# A minibinder against an ABC transporter related protein from Methanobacterium

Target sequence: MNNDNSSIRLVDVWKIYKNGDEVTHSLADLNHTFQRGSMSIIYGPSGSGKSTFVRIVGLLENITMGQIFVNGTDTSQMSQQDKNSIIQREIGFVFRNENLIPTLSAFENVNLPMNNSDSTPTQELLKTVGFNDFKKYPNDLSKEEEIRVSIARAMVNNHSVLITDEPTGDLHRSEAAEIMNLLQDLNKSLNLTIILTTNNKKLGAYGDFLELEDGKFI

Starting binder: DVKEFFRNFMLYVYIFLLIASPKHLKKVYRAFRKLLEEMRDKGEITDEEFDEYMKKLKELYKKFEKLAKR

In silico complex, binder last:
């Protein structure tokens, strides 16, 4: 049955890029099940395929081969419109860079998915991530504040999965710990499935550890 | 690499148009237009790059606008 406790399941997943004569196997035969409510820490050095992994698992790029199941649904044969609907309902993102539109305030960035005029849910999410300067613009935010606002944006509309790409990579150690504790608290309090990539192996202590090297789980 | 930057920028635009409610699609478009105008004015992109990015931004915006009406 496809109703097990899985959030995202990867079955023989490949991503192959061709750039002129060069062929890169950015992901090579990935197999894994991310359980609902789990927090997974995917460690890999630069060039290991982390950013490709985030985009592929988030349904933002097509795989070359294999299958990706989201909440038991095989997404591999879906139209882009159906994939977009899954993303909109289920998946929040925190990217390594370019998380916020600089010409919109923190509130406006987080509120983009909201279809009504009620500002309360957006304000509550911002308070939940420990951010109160709603009218600040991204250029006036510290790196830590930017990540907190990005997490709030990713959580609007009650997404079941948060996919993050090196969310603490530019932070001082104490700030990184605060963000990881926030993510861990959200994982526990909301039963939020978290998939986090990092080049810092020590972050593995925060969740279920996986190592990505040359596009492979090792 | 200019090709890498353009690909990353368009993914960024795509994601924000995807997550925005129909009510906010035009706000996203205007916000990215303003960003591109500021980048051009600062010399971070050329006039040719600005024109190319604006064309793609408008094409994506129109695609998402059309889908939102369905």
């Amino acid at each position: 049955m496809n109703n097990d406790n899985s959030s995202i399941r990867l079955v023989d997943v490949w991503k192959i890029y061709k750039n002129g004569d060069e062929v890169t196997h950015s992901l090579a035969d990935l197999n894994h099940t991310f359980q609902r409510g789990s927090m997974s820490i995917i460690y890999g050095p630069s060039g290991s395929g982390k950013s490709t992994f985030v985009r592929i698992v988030g349904l933002l790029e097509n795989i070359t081969m294999g299958q990706i199941f989201v909440n038991g649904t095989d997404t591999s044969q879906m139209s882009q419109q159906d994939k977009n609907s899954i993303i909109q309902r289920e998946i929040g993102f925190v990217f390594r860079n370019e998380n916020l539109i600089p010409t919109l305030s923190a509130f406006e960035n987080v509120n983009l998915p909201m279809n009504n005029s009620d500002s309360t849910p957006t304000q509550e999410l911002l308070k939940t991530v420990g951010f109160n300067d709603f009218k600040k613009y991204p250029n006036d935010l510290s790196k830590e504040e930017e990540i907190r606002v990005s997490i709030a944006r990713a959580m609007v509309n009650n997404h079941s999965v948060l996919i993050t790409d090196e969310p603490t990579g530019d932070l001082h150690r104490s700030e990184a710990a605060e963000i990881m504790n926030l993510l861990q608290d959200l994982n526990k309090s909301l039963n939020l499935t978290i998939i986090l990539t990092t080049n810092n192996k020590k972050l593995g202590a925060y969740g279920d550890f996986l190592e990505l090297e040359d596009g492979k789980f090792i | 690499d200019v090709k890498e930057f353009f690909r990353n920028f368009m993914l960024y635009v795509y994601i924000f148009l995807l997550i925005a409610s129909p009510k906010h699609l035009k706000k996203v478009y205007r916000a990215f237009r303003k960003l591109l105008e500021e980048m051009r004015d600062k010399g971070e992109i050329t006039d040719e790059e600005f024109d190319e990015y604006m064309k793609k931004l408008k094409e994506l915006y129109k695609k998402f606008e059309k889908l939102a009406k369905r």

All structures and binding effects described here are computed, not measured.

## The first two helices and their connecting loop

The first trial changes binder Arg7 to Ser, Lys27 to Arg and Leu35 to Gly. Arg7 pairs with target Glu61 near the like-charged Arg55, Lys27 meets target Leu104 and Glu108, and Leu35 rests on target Pro102. This variant is predicted to bind less tightly than the starting design, which remains the running best. Arg27 preserves the lysine's contacts, whereas Ser7 and Gly35 disengage, which may explain the decline. Glycine may also destabilize helix 2.

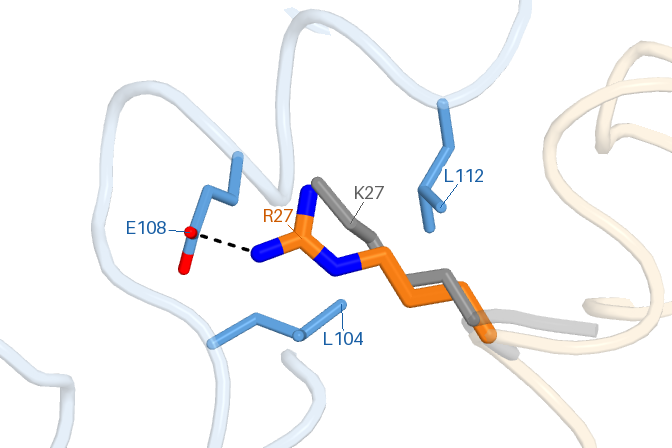
Lys27 to Arg, with the old side chain gray, the new one orange, and target Leu104, Glu108 and Leu112 blue. These views use one predicted model apiece and draw its polar contacts as dashes; some don't hold up in repeat predictions, and the text doesn't count them.

Next come Ile15 to Gln, Phe32 to Arg and Lys34 to Tyr. Ile15 touches target Leu60 and Phe95, Phe32 target Ile101, and Lys34 target Thr103. The predicted effect on binding is strongly detrimental. Tyr34 keeps its partner, but Gln15 retains only target Phe95 and Arg32 loses contact, suggesting that polar groups suit these hydrophobic sites poorly.

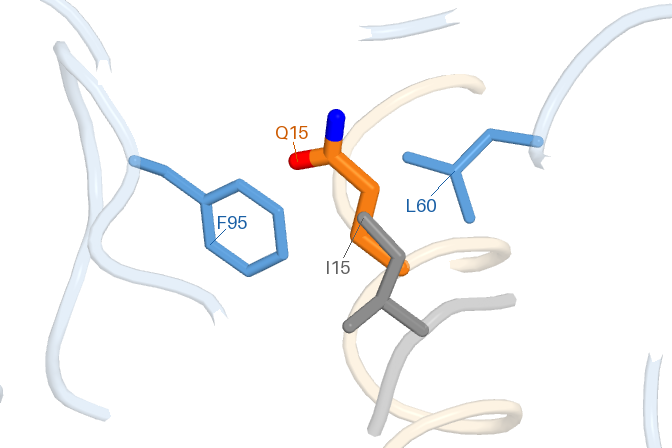
Ile15 to Gln beside target Leu60 and Phe95.

The binder is altered by Phe16 to Leu, Leu18 to His, His24 to Phe and Arg70 to Lys. Phe16 nestles among target Asn99, Leu100, Ile101, Leu112 and Arg153, and Leu18 against target Asn84, Ile87 and Gln88. His24 hydrogen-bonds to the target backbone at Leu112 and Met114, and Arg70 to target Gln81. The modelled grip is greatly loosened. Leu16 reaches only target Ile101, His18 takes over binder Tyr14's bond to target Asn84, and Lys70 bonds through its backbone. Phe24 cannot reproduce the histidine's hydrogen bonds, a plausible cost.

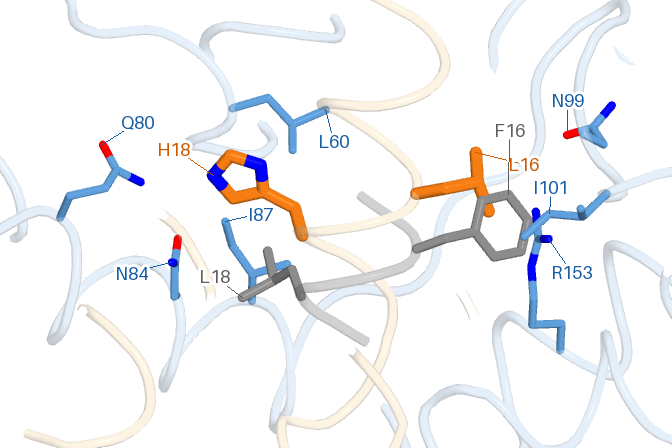
Phe16 to Leu and Leu18 to His near target Asn84, Ile87 and Ile101.

Another trial combines Phe16 to Ile, Ala20 to Gln, Pro22 to Ala and Lys27 to Asn. Phe16 and Lys27 sit as described, while Ala20 grazes target Leu112 and Pro113, and Pro22 target Asn115. In silico, affinity declines sharply relative to the running best. No reliable complex emerges, so contacts cannot identify the cause.

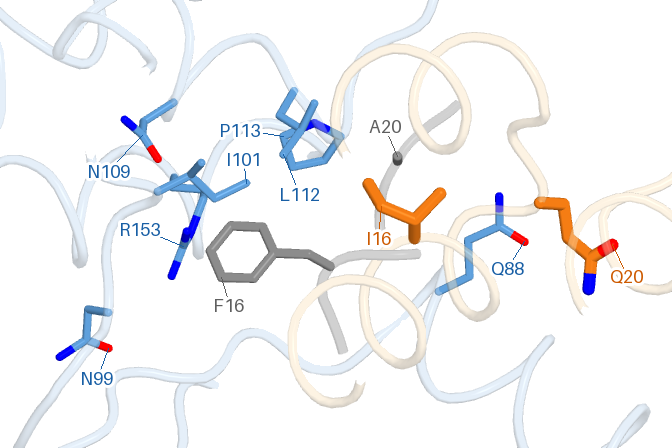
Phe16 to Ile and Ala20 to Gln near target Ile101, Leu112 and Pro113.

Phe16 to Leu returns with His24 to Asn, Glu38 to Leu and Arg70 to Gln, at positions facing target Ile101, Leu112, Thr103 and Gln81, respectively. This variant is expected to bind about as tightly as the running best, which is retained. Leu16 again touches only target Ile101 and Gln70 disengages, but Asn24 bonds to the target backbone at Asn111, Leu112 and Met114. Leu16 alone therefore seems unlikely to explain the earlier loss, and hydrogen bonding from position 24 may matter.

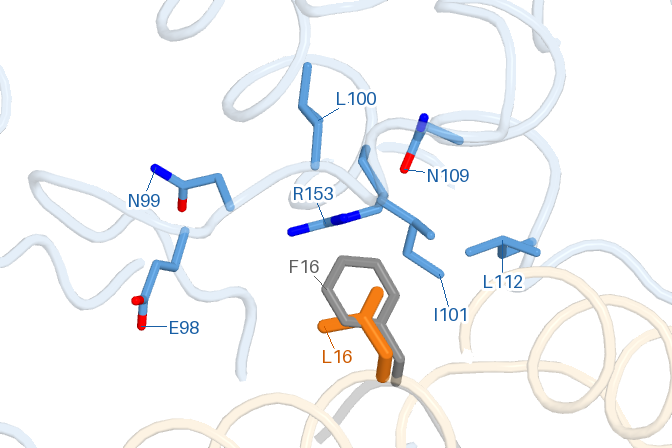
Phe16 to Leu among target Ile101, Leu112 and Arg153.

The next replacements are Tyr12 to Ile, Val28 to Asn and Leu35 to Tyr. Tyr12 lies against target Glu98 and Leu100, bonding to the latter's backbone, while Val28 covers target Leu112 and Leu35 target Pro102. The computed effect on binding is severely detrimental. The binder cannot be placed with confidence, perhaps because it loses a ring and gains polarity beside a target leucine.

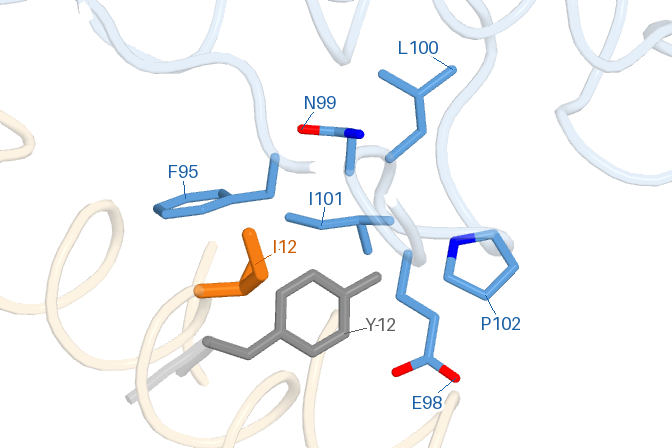
Tyr12 to Ile beside target Glu98, Leu100 and Pro102.

The binder is altered by Phe16 to Tyr, Ile19 to Ala, Ser21 to Tyr and Phe64 to Asp. Phe16 and Ile19 contact target Arg153, Ser21 bonds to the target backbone at Leu112 and Met114, and Phe64 skims target Asn84. The predicted grip is much loosened. The binding geometry is unresolved, although tyrosine may crowd the serine's site and aspartate may disturb helix 3.

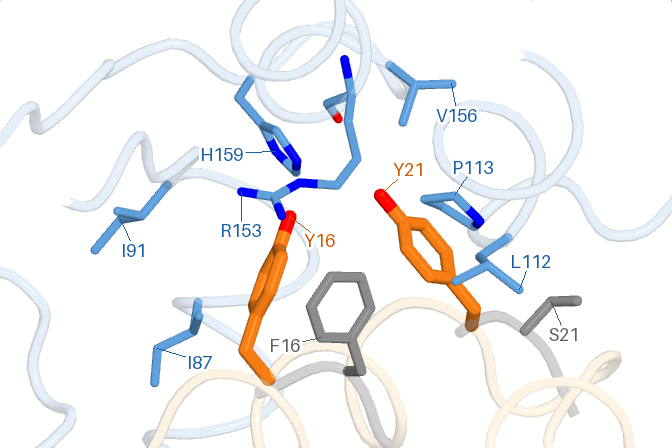
Phe16 to Tyr and Ser21 to Tyr, overlaid on the earlier pose, near target Leu112, Pro113 and Arg153.

## Helix 1 and its neighbors

The following trial changes Asn8 to Arg, Tyr12 to Phe and Glu38 to Gln. Asn8 and Glu38 only brush target Glu98 and Thr103, respectively, while Tyr12 bonds to target Leu100. In silico, affinity improves, and this variant becomes the running best. Arg8 forms a salt bridge with target Glu98, Phe12 trades the hydrogen bond for contact with target Pro102, and Gln38 stays peripheral. Charge pairing, nonpolar packing or both could be responsible.

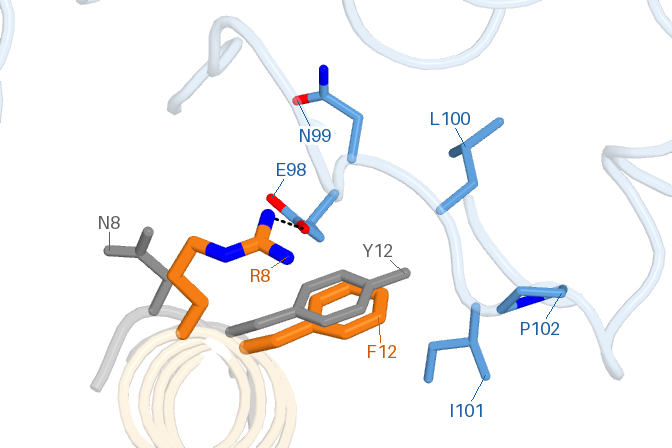
Tyr12 to Phe and Asn8 to Arg beside target Glu98, Leu100 and Pro102.

On this background come Ile15 to Ala, Ser21 to Ala, Lys23 to Ser and Phe32 to Trp. Ile15 meets target Leu60 and Phe95, Phe32 meets target Ile101, and Ser21 and Lys23 bond to the target backbone between Leu112 and Asn115. The variant is predicted to bind far less tightly than the running best. No dependable arrangement is found; lost hydrophobic bulk, a missing hydroxyl at position 21 and an oversized ring are all possible causes.

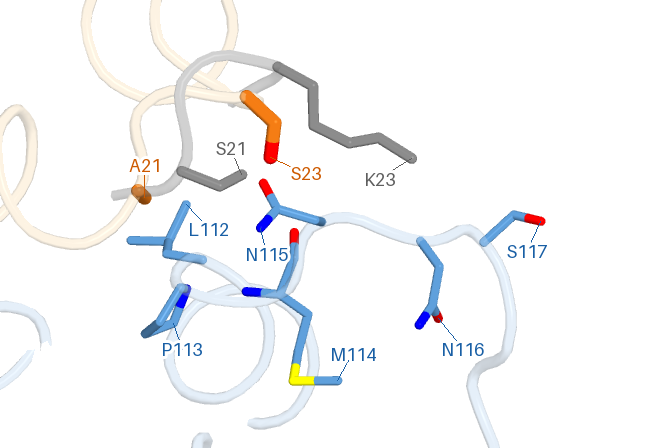
Ser21 to Ala and Lys23 to Ser, overlaid on the earlier pose, along target Leu112 through Ser117.

Phe12 to Asp, Ile19 to Thr, Val28 to Glu and Ala31 to Glu alter residues lying against target Leu100, Arg153, Leu112 and Leu104, respectively. The predicted effect on binding is highly detrimental. The binder's placement is uncertain, but burying carboxylates against leucines would be costly, because they must shed water without finding a countercharge.

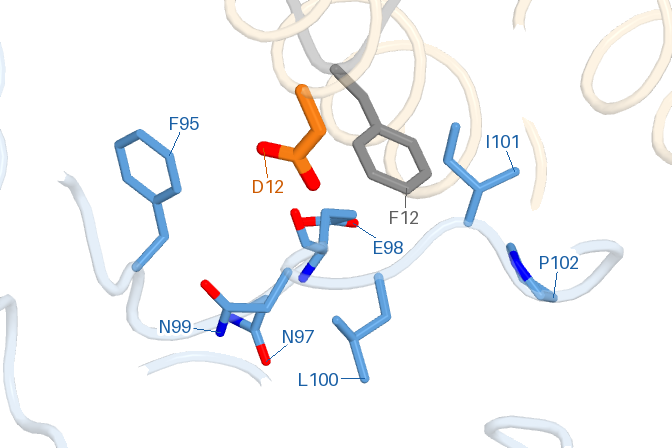
Phe12 to Asp, overlaid on the earlier pose, near target Glu98, Leu100 and Pro102.

The binder is altered by Leu11 to Glu, Tyr14 to Trp, Leu18 to Val and Lys23 to Arg. Leu11 grazes target Arg55, Tyr14 and Leu18 engage the target helix bearing Asn84, and Lys23 bonds to target Asn115. The modelled grip is tightened, and all four replacements join the running best. Glu11 forms a salt bridge with target Arg55, Trp14 covers target Leu60, Val18 holds target Asn84 and Ile87, and Arg23 extends along target Asn115 through Ser117. Together these contacts may outweigh the losses, which include binder Arg8's salt bridge.

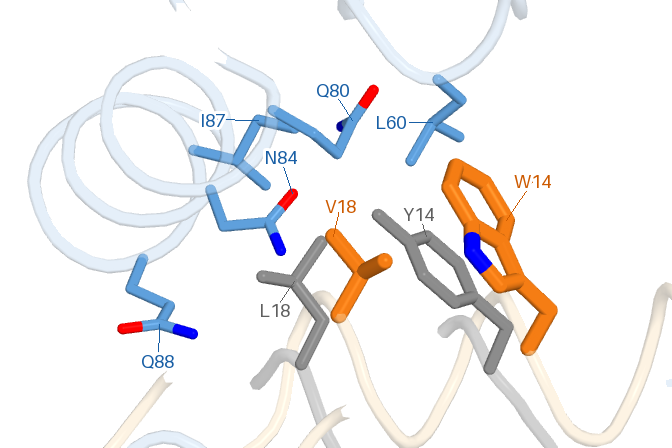
Leu18 to Val and Tyr14 to Trp beside target Leu60, Asn84 and Ile87.

## The rim and the end of helix 1

Lys27 to Leu, Lys34 to Arg and Leu67 to Glu follow. Lys27 now touches target Leu104 and Leu112, Lys34 target Thr103, and Leu67 target Gln81. In silico, affinity is on par with the running best, which stands. Leu27 keeps only target Leu104, while Arg34 and Glu67 add hydrogen bonds to their partners, perhaps gaining little in competition with water.

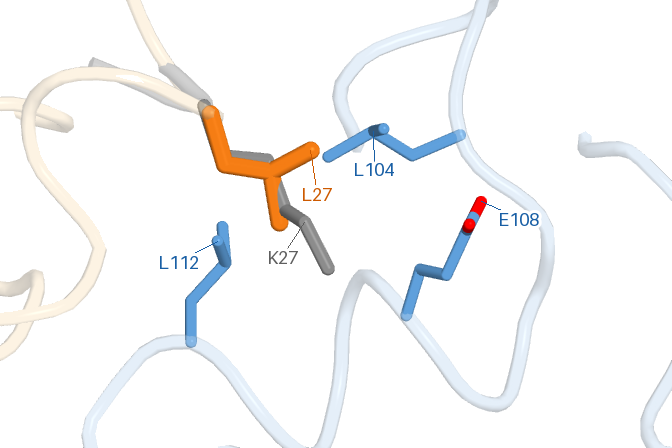
Lys27 to Leu beside target Leu104, Glu108 and Leu112.

The next trial changes Ile19 to Leu, Leu25 to Tyr and Arg70 to Gln. Ile19 contacts target Phe93 and Arg153, Leu25 has no stable partner, and Arg70 touches target Gln81. This variant is expected to bind about as tightly as the running best and is not carried forward. Leu19 keeps target Phe93, while Tyr25 and Gln70 lie free of the target. Binder Arg8's restored salt bridge may offset lost hydrogen bonds to target Gln88.

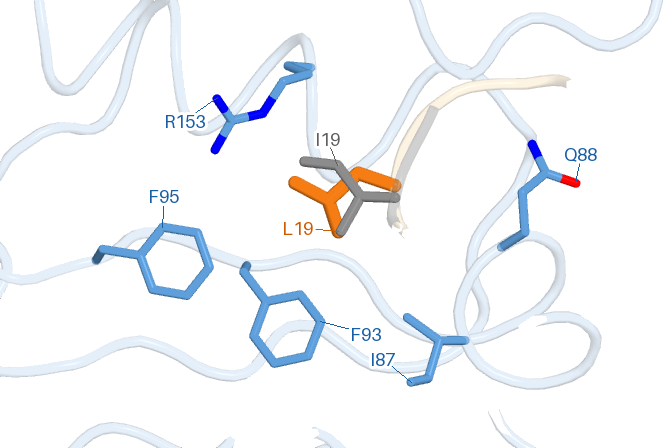
Ile19 to Leu near target Gln88, Phe93 and Arg153.

Phe16 to Glu accompanies Lys34 to Ser, Gln38 to Thr and Leu67 to His. Phe16 spans target Ile101 and Arg153, Lys34 and Gln38 border target Thr103, and Leu67 meets target Gln81. The computed effect on binding is neutral, leaving the running best unchanged. Ser34 keeps contact, Thr38 loses it, and His67 adds a hydrogen bond. Glu16 forms a salt bridge with target Arg153, possibly compensating for the missing ring.

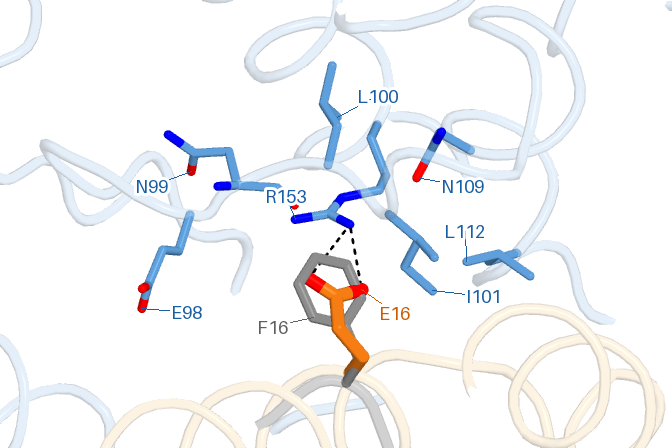
Phe16 to Glu among target Ile101, Leu112 and Arg153.

The binder is altered by Leu17 to Val, Val18 to Asn and Ala31 to Val. Leu17 brushes target Gln88, Val18 rests on target Asn84 and Ile87, and Ala31 touches target Leu104 while its backbone bonds to target Thr103. The predicted grip is greatly loosened. Val17 disengages, Asn18 shifts to target Leu60, and Val31 reaches target Ile101 but loses the hydrogen bond. Polarity at position 18 or bulk at 31 may unseat the helices.

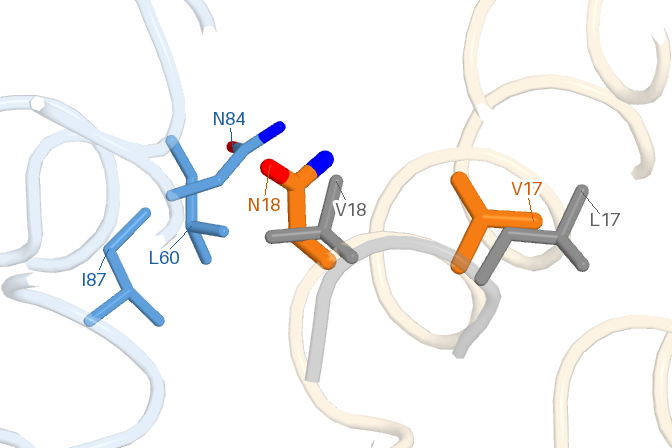
Val18 to Asn and Leu17 to Val near target Leu60, Asn84 and Ile87.

## The interface as a whole

The best design overall carries Arg8, Glu11, Phe12, Trp14, Val18, Arg23 and Gln38. It has a confidently modelled interface and is predicted to bind better than the start.

Final binder: DVKEFFRRFMEFVWIFLVIASPRHLKKVYRAFRKLLEQMRDKGEITDEEFDEYMKKLKELYKKFEKLAKR

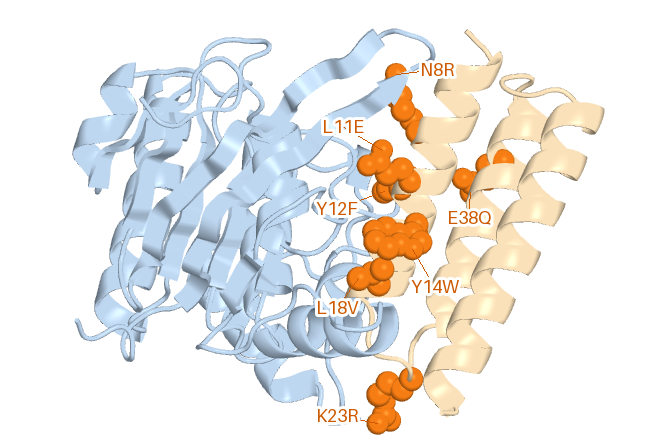
The final complex, with the target pale blue, the binder pale orange and the replaced side chains as orange spheres.

Because replacements always come in groups, individual preferences remain inferences. The predictions favor aromatic residues at binder positions 12 and 14, against target Pro102 and Leu60, and nonpolar ones at 15, 18, 19, 28, 32 and 35. Position 16 makes broad contact as phenylalanine, yet accepts leucine or glutamate in some combinations. The binder loop appears to need serine at 21 and a hydrogen-bonding side chain at 24 to engage the target backbone around Leu112. Arginine at 23 and complementary charges facing target Arg55 and Glu98 accompany the gains, while positions 34, 38, 67 and 70 seem permissive. The predictions disfavor combinations that put polar groups on the hydrophobic face without a partner, shrink Ile15, or enlarge the closely fitted Ser21 or Ala31 of the binder.